Side-chain changes in a nanobody against a cytoplasmic protein from Bacillota

The target is a cytoplasmic protein from Bacillota, or possibly one domain of it: MSNKDIDLVKAKEHSAHNRQSLTTEQVCGCFFCQRIFDSKEIAWSDDDDTAMCPYCGIDAVIGESSGLPITKQFLRSMREYWFTESE

The starting binder is a nanobody (VHH): QVQLVETGGGLVQPGGSLRLSCTASGFTVSSYWMRWVRQAPGKGLEWLSGISPERGYTTYADSVKGRFTISRDNAKNTLYLQMNSLQPDDTAVYFCAAKDPSSPYRRISPFAFDYWGQGTQVTVSS

Predicted complex (target, then binder):
Amino acid sequence: MSNKDIDLVKAKEHSAHNRQSLTTEQVCGCFFCQRIFDSKEIAWSDDDDTAMCPYCGIDAVIGESSGLPITKQFLRSMREYWFTESE
Amino acid sequence: QVQLVETGGGLVQPGGSLRLSCTASGFTVSSYWMRWVRQAPGKGLEWLSGISPERGYTTYADSVKGRFTISRDNAKNTLYLQMNSLQPDDTAVYFCAAKDPSSPYRRISPFAFDYWGQGTQVTVSS
């Protein structure tokens, strides 16, 4: 699936309430710091069902289970869309 | 009682270096997400660098990668930012910030940290 076919607004929905979808060992990526890592590296809070990046601490983690391409190119596109320098 | 105090700011010429310090009390710096953020005059916050609890993974914004280094000294309970090759557009108030990893904060924001220092001014001018 190419980046130009992907709805970046809908893609963000996979970065919240994703504990259940990330229980299977899979490749994950953070679209803030753009690191790619194994889902087993995620440290879960007791009450939280939303992943935080194990490297930067931002809740911008998506996994292969979403059907999204976990690539540096896609993570960069998501970062550019969702994060601004002034925020 | 959590408190963060930044020091080490000042006036420096272009190409110069400074090391900022952030001394923490009320928690152990190695146990929290720690980061540096700056705010230039009339501008918004810019996330610069972070270091993870325990394992100490470091992350940098593209604008400072290769020039700035985040580190910590657990014995002194202090976070550092070594800034090299400073330029006039690095002029800003620099803040350290901390987040308890057990906190359930869930916003997608690089600025959503629970504790902030008061900031230290860095001015780069010839």

The site lies mostly in target loops, around Phe31 to Cys33, Met52 to Ala60, and Phe83. In the starting design, the binder's Trp33 in CDR1 covers target Pro54 to Gly57, CDR2 meets target Tyr55 and Arg35, and framework Trp47 rests against target Phe32. CDR3 reaches target Lys12, Asp59 and Phe83. Residues are numbered sequentially along each chain, with no antibody scheme. Every structure and outcome here is computed, and none is measured.

What happens if the binder's CDR3 takes two mutations, arginine 106 to glutamine and phenylalanine 111 to tryptophan?

Prediction: The pair is about neutral in silico, so the starting design stays. Arg106 forms salt bridges with target Asp48 and Asp49 and a hydrogen bond to the Asp47 backbone, while glutamine holds no lasting contact. Either ring at 111 lies against target Glu87. The salt bridges seem dispensable, unless tryptophan offsets their loss.

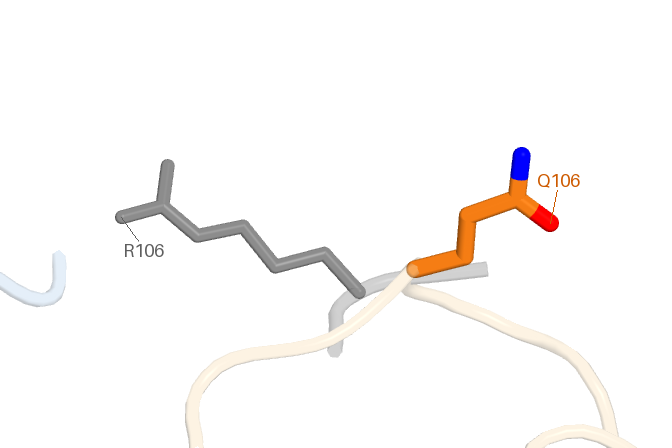
Arginine 106 to glutamine, with the old binder laid onto the new pose, shows the old side chain in gray and the new in orange, while target residues, blue in close-ups, are too distant to appear. Only one of the repeated predictions is pictured each time, with dashes for its possible hydrogen bonds; the text counts only contacts that most of the models share.

How does arginine 106 to alanine fare alone?

Prediction: It ranks about level with the start and is not kept. Alanine gives up the same acidic partners and only grazes target Asp59. Those charge pairs probably add little, as is common where water competes for them.

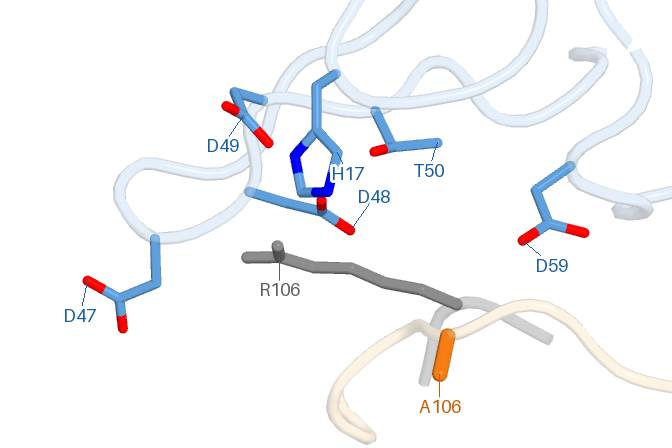
Arginine 106 to alanine, near target Asp47, Asp48, Asp49 and Asp59.

What does tryptophan 33 to phenylalanine do in CDR1?

Prediction: This mutant outperforms the start in silico and becomes the best design so far. The smaller ring keeps target Pro54, Cys56 and Gly57 and trades Tyr55 for Met52. Binder Ser52 now meets target Tyr55, and binder Leu45 and Trp47 gain backbone hydrogen bonds with target Glu87 and Glu85. The benefit may come from this wider resettling.

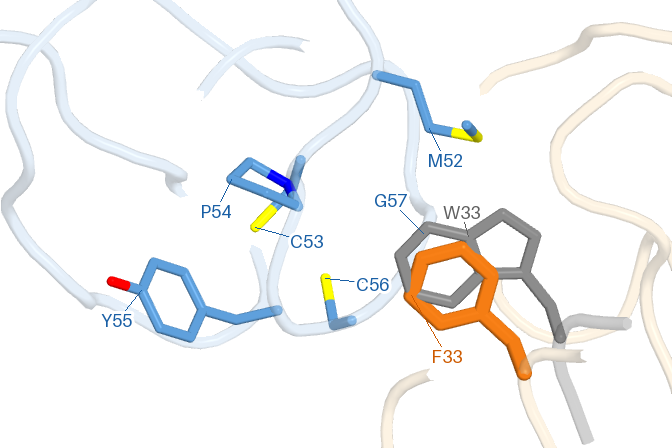
Tryptophan 33 to phenylalanine, beside target Met52 through Gly57.

What follows from tyrosine 57 to arginine in CDR2 with lysine 99 to arginine in CDR3?

Prediction: The mutant ranks far worse and is dropped. Previously, Tyr57 leans on target Tyr55 and Lys99 hydrogen-bonds to the backbone of target Gly57. With the arginines, the model cannot place the binder reliably, and neither mutation can be singled out.

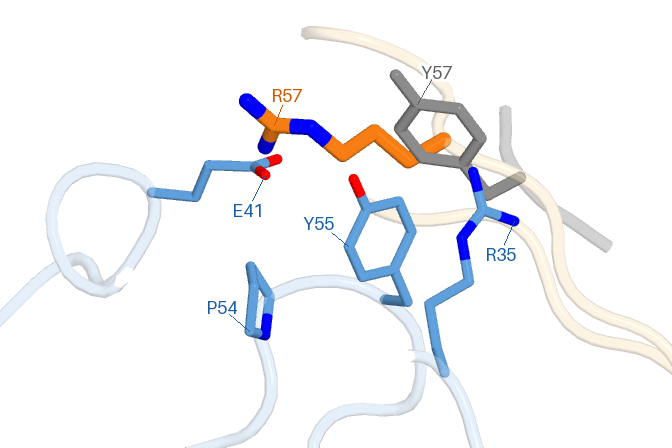
Tyrosine 57 to arginine, near target Arg35, Glu41, Pro54 and Tyr55.

How about arginine 35 to proline in CDR1 with arginine 106 to leucine?

Prediction: By the model, this binder is much less likely to bind, and its position is uncertain. In the best design so far, binder Arg35 hydrogen-bonds to the backbone of target Cys56, and Arg106 pairs with target Asp48 and Asp59. Proline cannot donate that bond and may distort the nanobody. Since 106 tolerates other replacements, proline is the likelier cause.

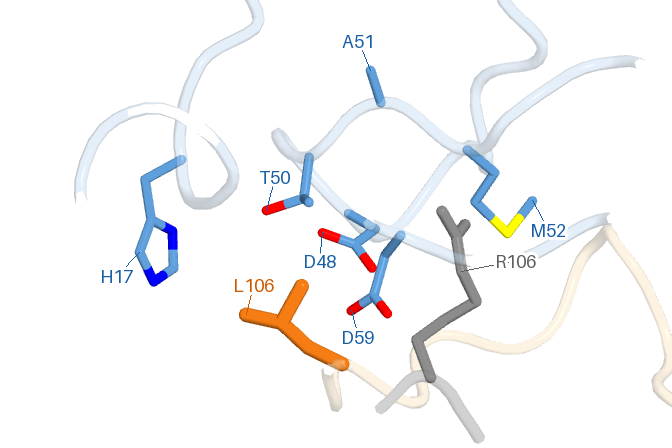
Arginine 106 to leucine, near target Asp48, Thr50, Met52 and Asp59.

What is the effect of lysine 99 to isoleucine?

Prediction: It is inferior by the score, so lysine stays. The nonpolar side chain cannot hydrogen-bond to target Gly57 and finds no other stable partner. The binder also loses its backbone bonds to target Glu85 and Glu87, and its Phe111 leaves Glu87. A long hydrogen-bond donor appears useful here.

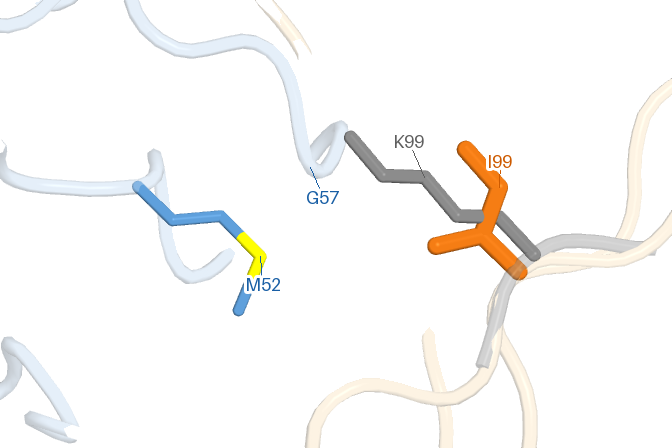
Lysine 99 to isoleucine, beside target Met52 and Gly57.

What if lysine 99 to arginine comes with serine 109 to lysine, also in CDR3?

Prediction: The pair is computed to be strongly deleterious, leaving no dependable structure of the complex. It replaces the lysine bonded to target Gly57 and a serine that skims target Ile58 and Glu87. Both new residues are larger, so crowding is plausible at either position.

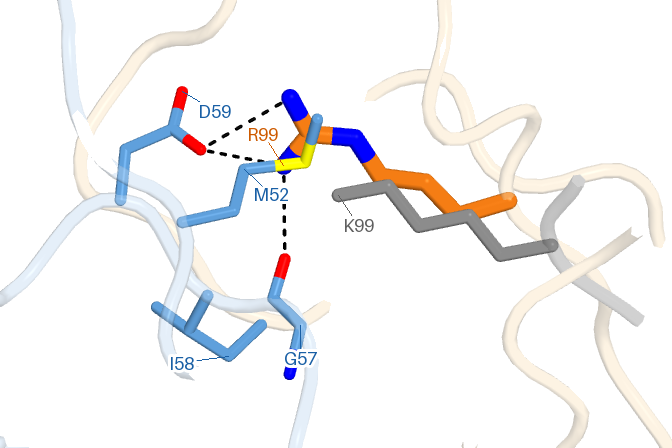
Lysine 99 to arginine, near target Met52, Gly57, Ile58 and Asp59.

How do serine 102 to lysine and isoleucine 108 to leucine work together in CDR3?

Prediction: The mutant ranks better, and both mutations carry forward. Neither residue at 102 holds a target contact. Leu108 keeps isoleucine's neighbours, target Lys12, Phe31, Asp59, Ala60 and Phe83, and its backbone now hydrogen-bonds to Asp59. Binder Arg107 gains hydrogen bonds to target Ser15 and contact with Ala16. The backbone bonds to target Glu85 and Glu87 disappear, as does a close approach of like charges between Glu85 and binder Asp62. Leucine's different branching may seat the loop better, though its effect is not isolated.

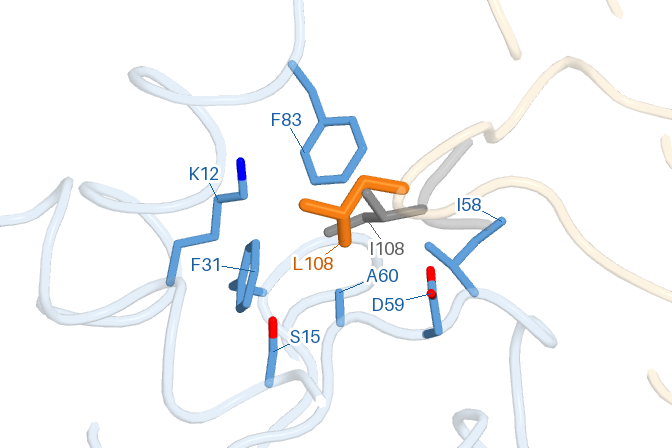
Isoleucine 108 to leucine, among target Lys12, Phe31, Asp59, Ala60 and Phe83.

What comes of phenylalanine 33 to histidine?

Prediction: It underperforms badly in silico and is set aside. Phenylalanine now touches target Cys56 and Gly57, whereas histidine keeps only Gly57. A smaller, more polar ring probably covers this loop poorly.

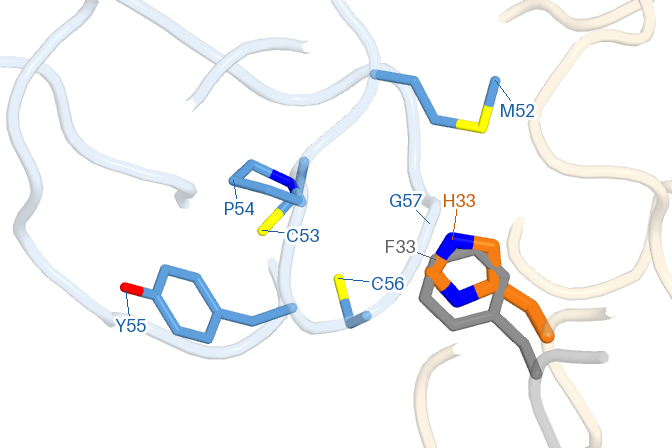
Phenylalanine 33 to histidine, beside target Met52 through Gly57.

And phenylalanine 33 to tyrosine with tyrosine 57 to histidine?

Prediction: This mutant is far inferior by the score, with no trustworthy placement on the target. The original rings cover target Tyr55, Cys56 and Gly57. Burying a hydroxyl at 33 or shrinking the ring at 57 could each be responsible.

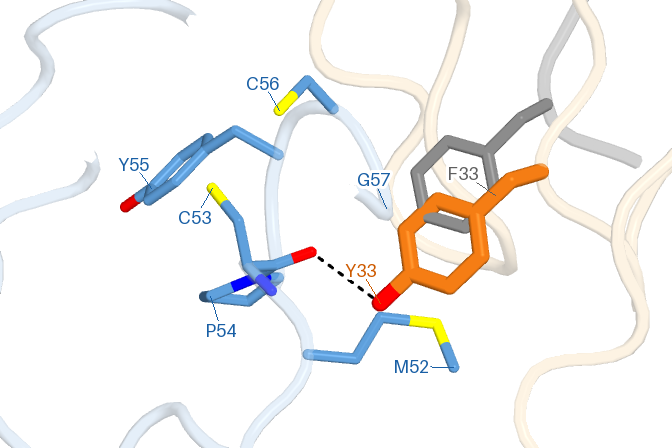
Phenylalanine 33 to tyrosine, beside target Met52 through Gly57.

What does proline 110 to tyrosine do in CDR3?

Prediction: Binding becomes much less likely, by the model. Proline nestles against target Phe32, Ile58 and Phe83, while the mutant cannot be docked with confidence. Tyrosine may be too bulky, or the loop may need proline's rigidity.

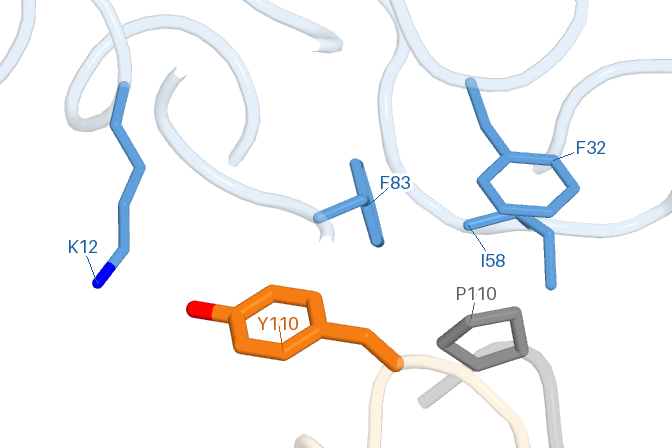
Proline 110 to tyrosine, laid onto the earlier design's pose, near target Phe32, Ile58 and Phe83.

How does phenylalanine 33 to tryptophan, the starting residue, fare now?

Prediction: It is superior by the score and gives the new best design so far. Tryptophan adds target Tyr55 to the contacts with Cys56 and Gly57. The order of the two rings has reversed since Lys102 and Leu108 arrived, which suggests that the preferred size depends on how CDR3 sits.

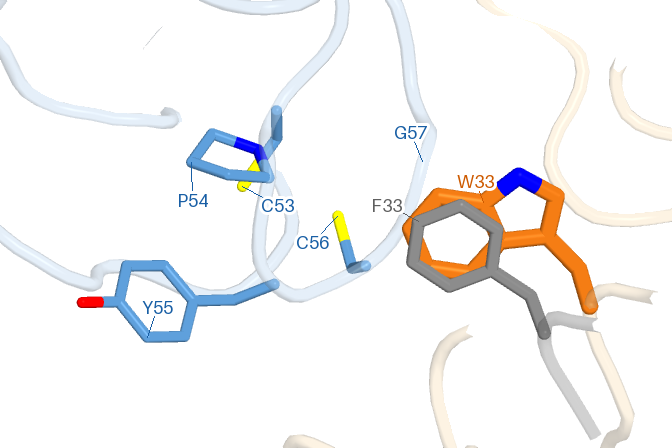
Phenylalanine 33 to tryptophan, beside target Cys53 through Gly57.

What happens with serine 109 to valine?

Prediction: The mutant ranks far worse, and serine remains. Serine only brushes target Ile58, and valine makes no consistent contact, so the contacts do not explain so large a drop. A branched side chain might disturb the loop's shape.

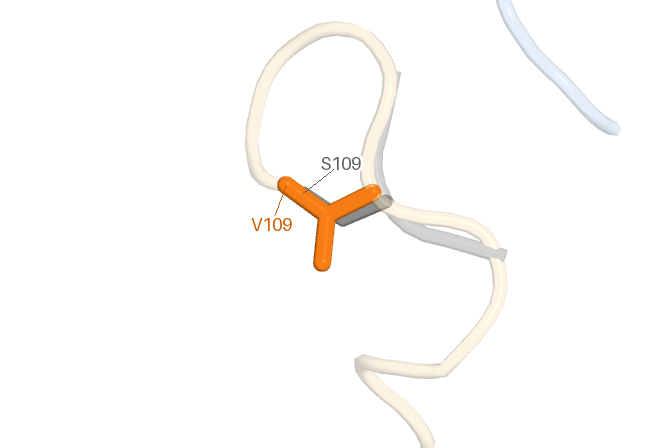
Serine 109 to valine, with no target residue near enough to draw.

What about proline 110 to phenylalanine?

Prediction: The mutation is predicted to be strongly deleterious. Proline's contacts with target Phe32 and Phe83 give way to an uncertain complex. Phenylalanine fares like tyrosine, which points to bulk or lost rigidity more than to the hydroxyl.

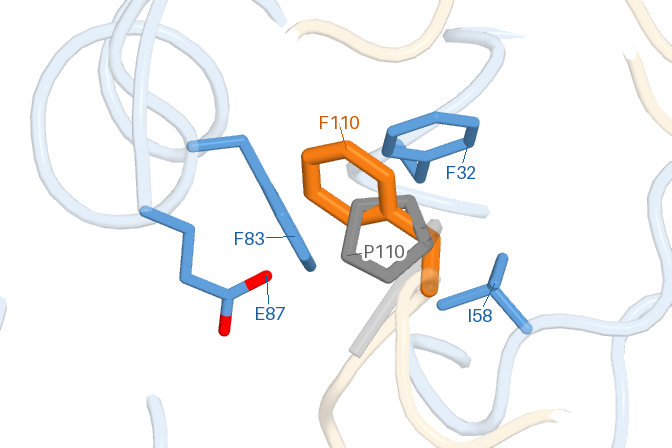
Proline 110 to phenylalanine, near target Phe32, Ile58, Phe83 and Glu87.

How does the design respond to leucine 108 to tyrosine?

Prediction: It underperforms by a wide margin in silico. Tyrosine still touches target Lys12 and Asp59 but loses Phe31, Ala60, Phe83 and the backbone hydrogen bond. Other contacts shift: binder Thr59 leaves target Tyr55 and Cys56 and bonds to target Arg35, and binder Tyr105 leaves target Met52. The ring seems too large for leucine's pocket.

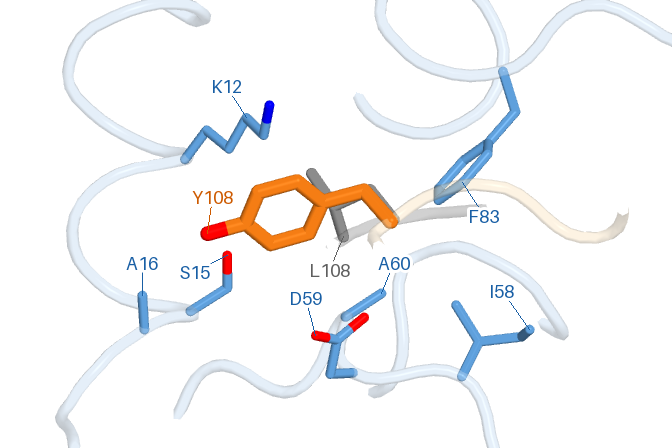
Leucine 108 to tyrosine, near target Lys12, Asp59, Ala60 and Phe83.

What does serine 30 to asparagine do in CDR1?

Prediction: It is predicted to be neutral and is not kept. Neither side chain engages the target steadily, which fits the lack of change.

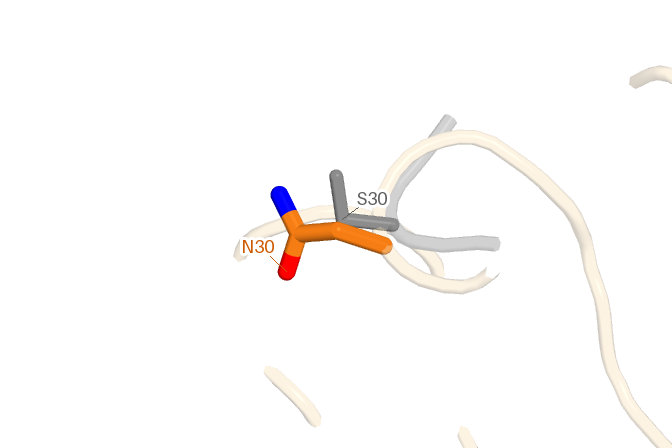
Serine 30 to asparagine, with no target residue within drawing range.

What results from arginine 35 to asparagine with threonine 59 to methionine in CDR2?

Prediction: The mutant ranks much worse, and its placement is unreliable. Before the change, binder Arg35 bonds to the backbone of target Cys56, and binder Thr59 fits against target Cys33, Tyr55 and Cys56. Asparagine may be too short or methionine too long, but the pair cannot tell us which.

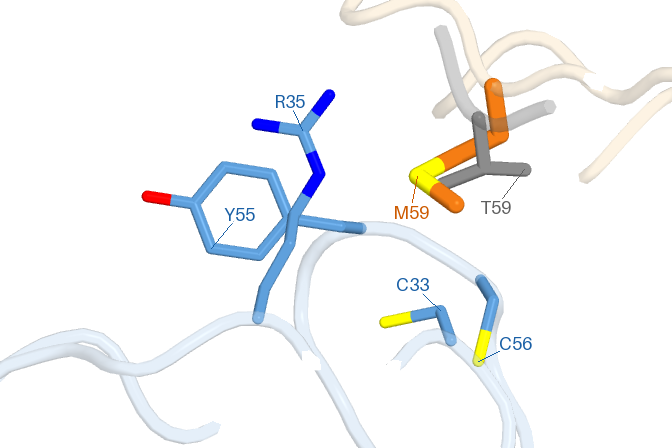
Threonine 59 to methionine, near target Cys33, Arg35, Tyr55 and Cys56.

How do arginine 106 to isoleucine and phenylalanine 113 to alanine fare in CDR3?

Prediction: The mutant outperforms the best design so far in silico and replaces it. Both residues at 106 only graze target Asp59, and neither at 113 holds a contact. Binder Asp62 loses a salt bridge with target Arg76, and binder Arg107 and Pro110 lose packing against target Asp59 and Phe83, respectively. The contacts do not explain the gain, and neither mutation can take sole credit.

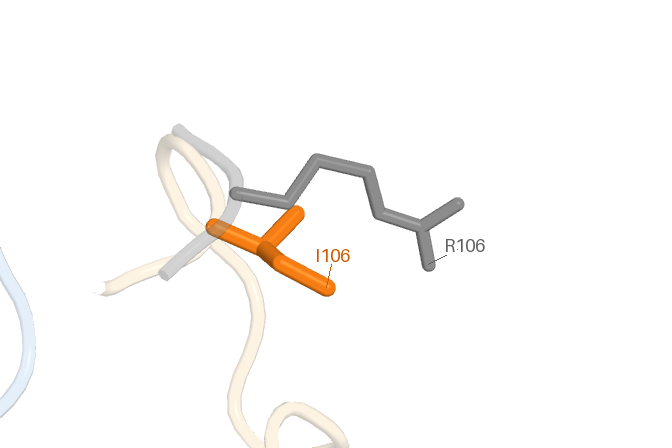
Arginine 106 to isoleucine, with no target residue close enough to show.

What follows from the binder's arginine 35 to glutamine with leucine 108 to asparagine?

Prediction: The pair is far inferior by the score and is dropped. Glutamine loses the bond to target Cys56. Asn108 keeps its contacts with target Asp59 but leaves Lys12, Phe31, Ala60 and Phe83, and binder Arg107 loses hydrogen bonds to target Ser15 and Asp59. A polar amide probably suits the largely nonpolar pocket poorly, though either mutation may contribute.

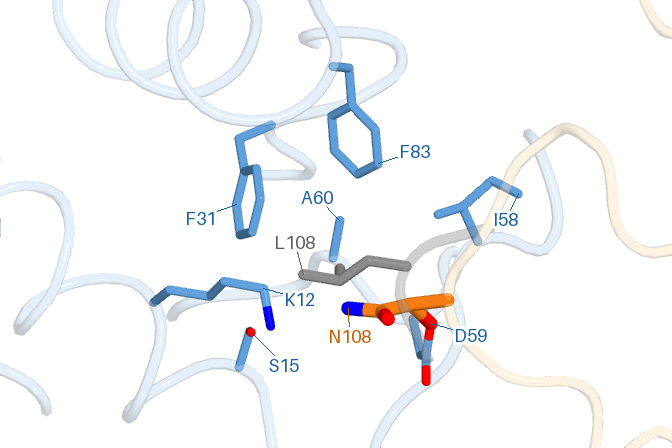
Leucine 108 to asparagine, near target Lys12, Phe31, Asp59, Ala60 and Phe83.

The best design overall ranks far better than the start in silico and has a confidently predicted interface. It carries serine 102 to lysine, arginine 106 to isoleucine, isoleucine 108 to leucine and phenylalanine 113 to alanine: QVQLVETGGGLVQPGGSLRLSCTASGFTVSSYWMRWVRQAPGKGLEWLSGISPERGYTTYADSVKGRFTISRDNAKNTLYLQMNSLQPDDTAVYFCAAKDPKSPYIRLSPFAADYWGQGTQVTVSS

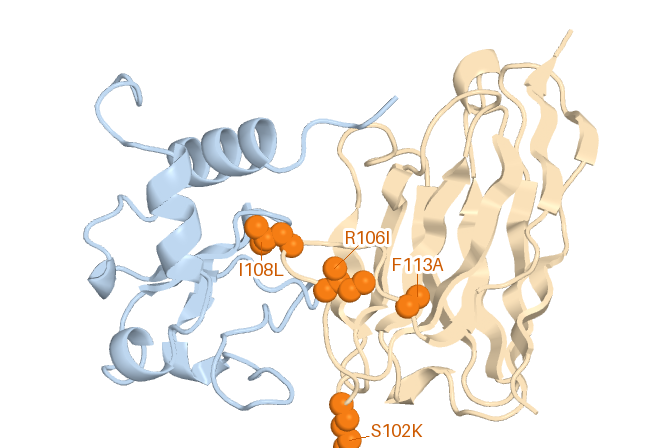
The final complex, with the target pale blue, the binder pale orange and side chains that differ from the start as orange spheres.

What does this target want from a binder? The predictions favor a medium-sized aliphatic residue at binder position 108, with leucine filling the pocket of target Lys12, Phe31, Ala60 and Phe83 while its backbone bonds to Asp59. In the final model, binder Arg107 links target Lys12, Ser15 and Asp59, binder Tyr105 covers target Met52, and binder Pro110 and Trp47 meet target Phe32.

Over target Tyr55 to Gly57, the predictions favor a large, mostly nonpolar ring at binder position 33, tryptophan or phenylalanine depending on the rest of the design, and lysine at 99. They also support keeping binder Arg35 for its bond to the target backbone and binder Tyr57 and Thr59 for packing, although these three are changed only in paired mutations.

Salt bridges from binder position 106 appear unnecessary. The changes to avoid, by the model, are histidine at 33, isoleucine at 99, tyrosine at 108, valine at 109 and an aromatic ring in place of Pro110.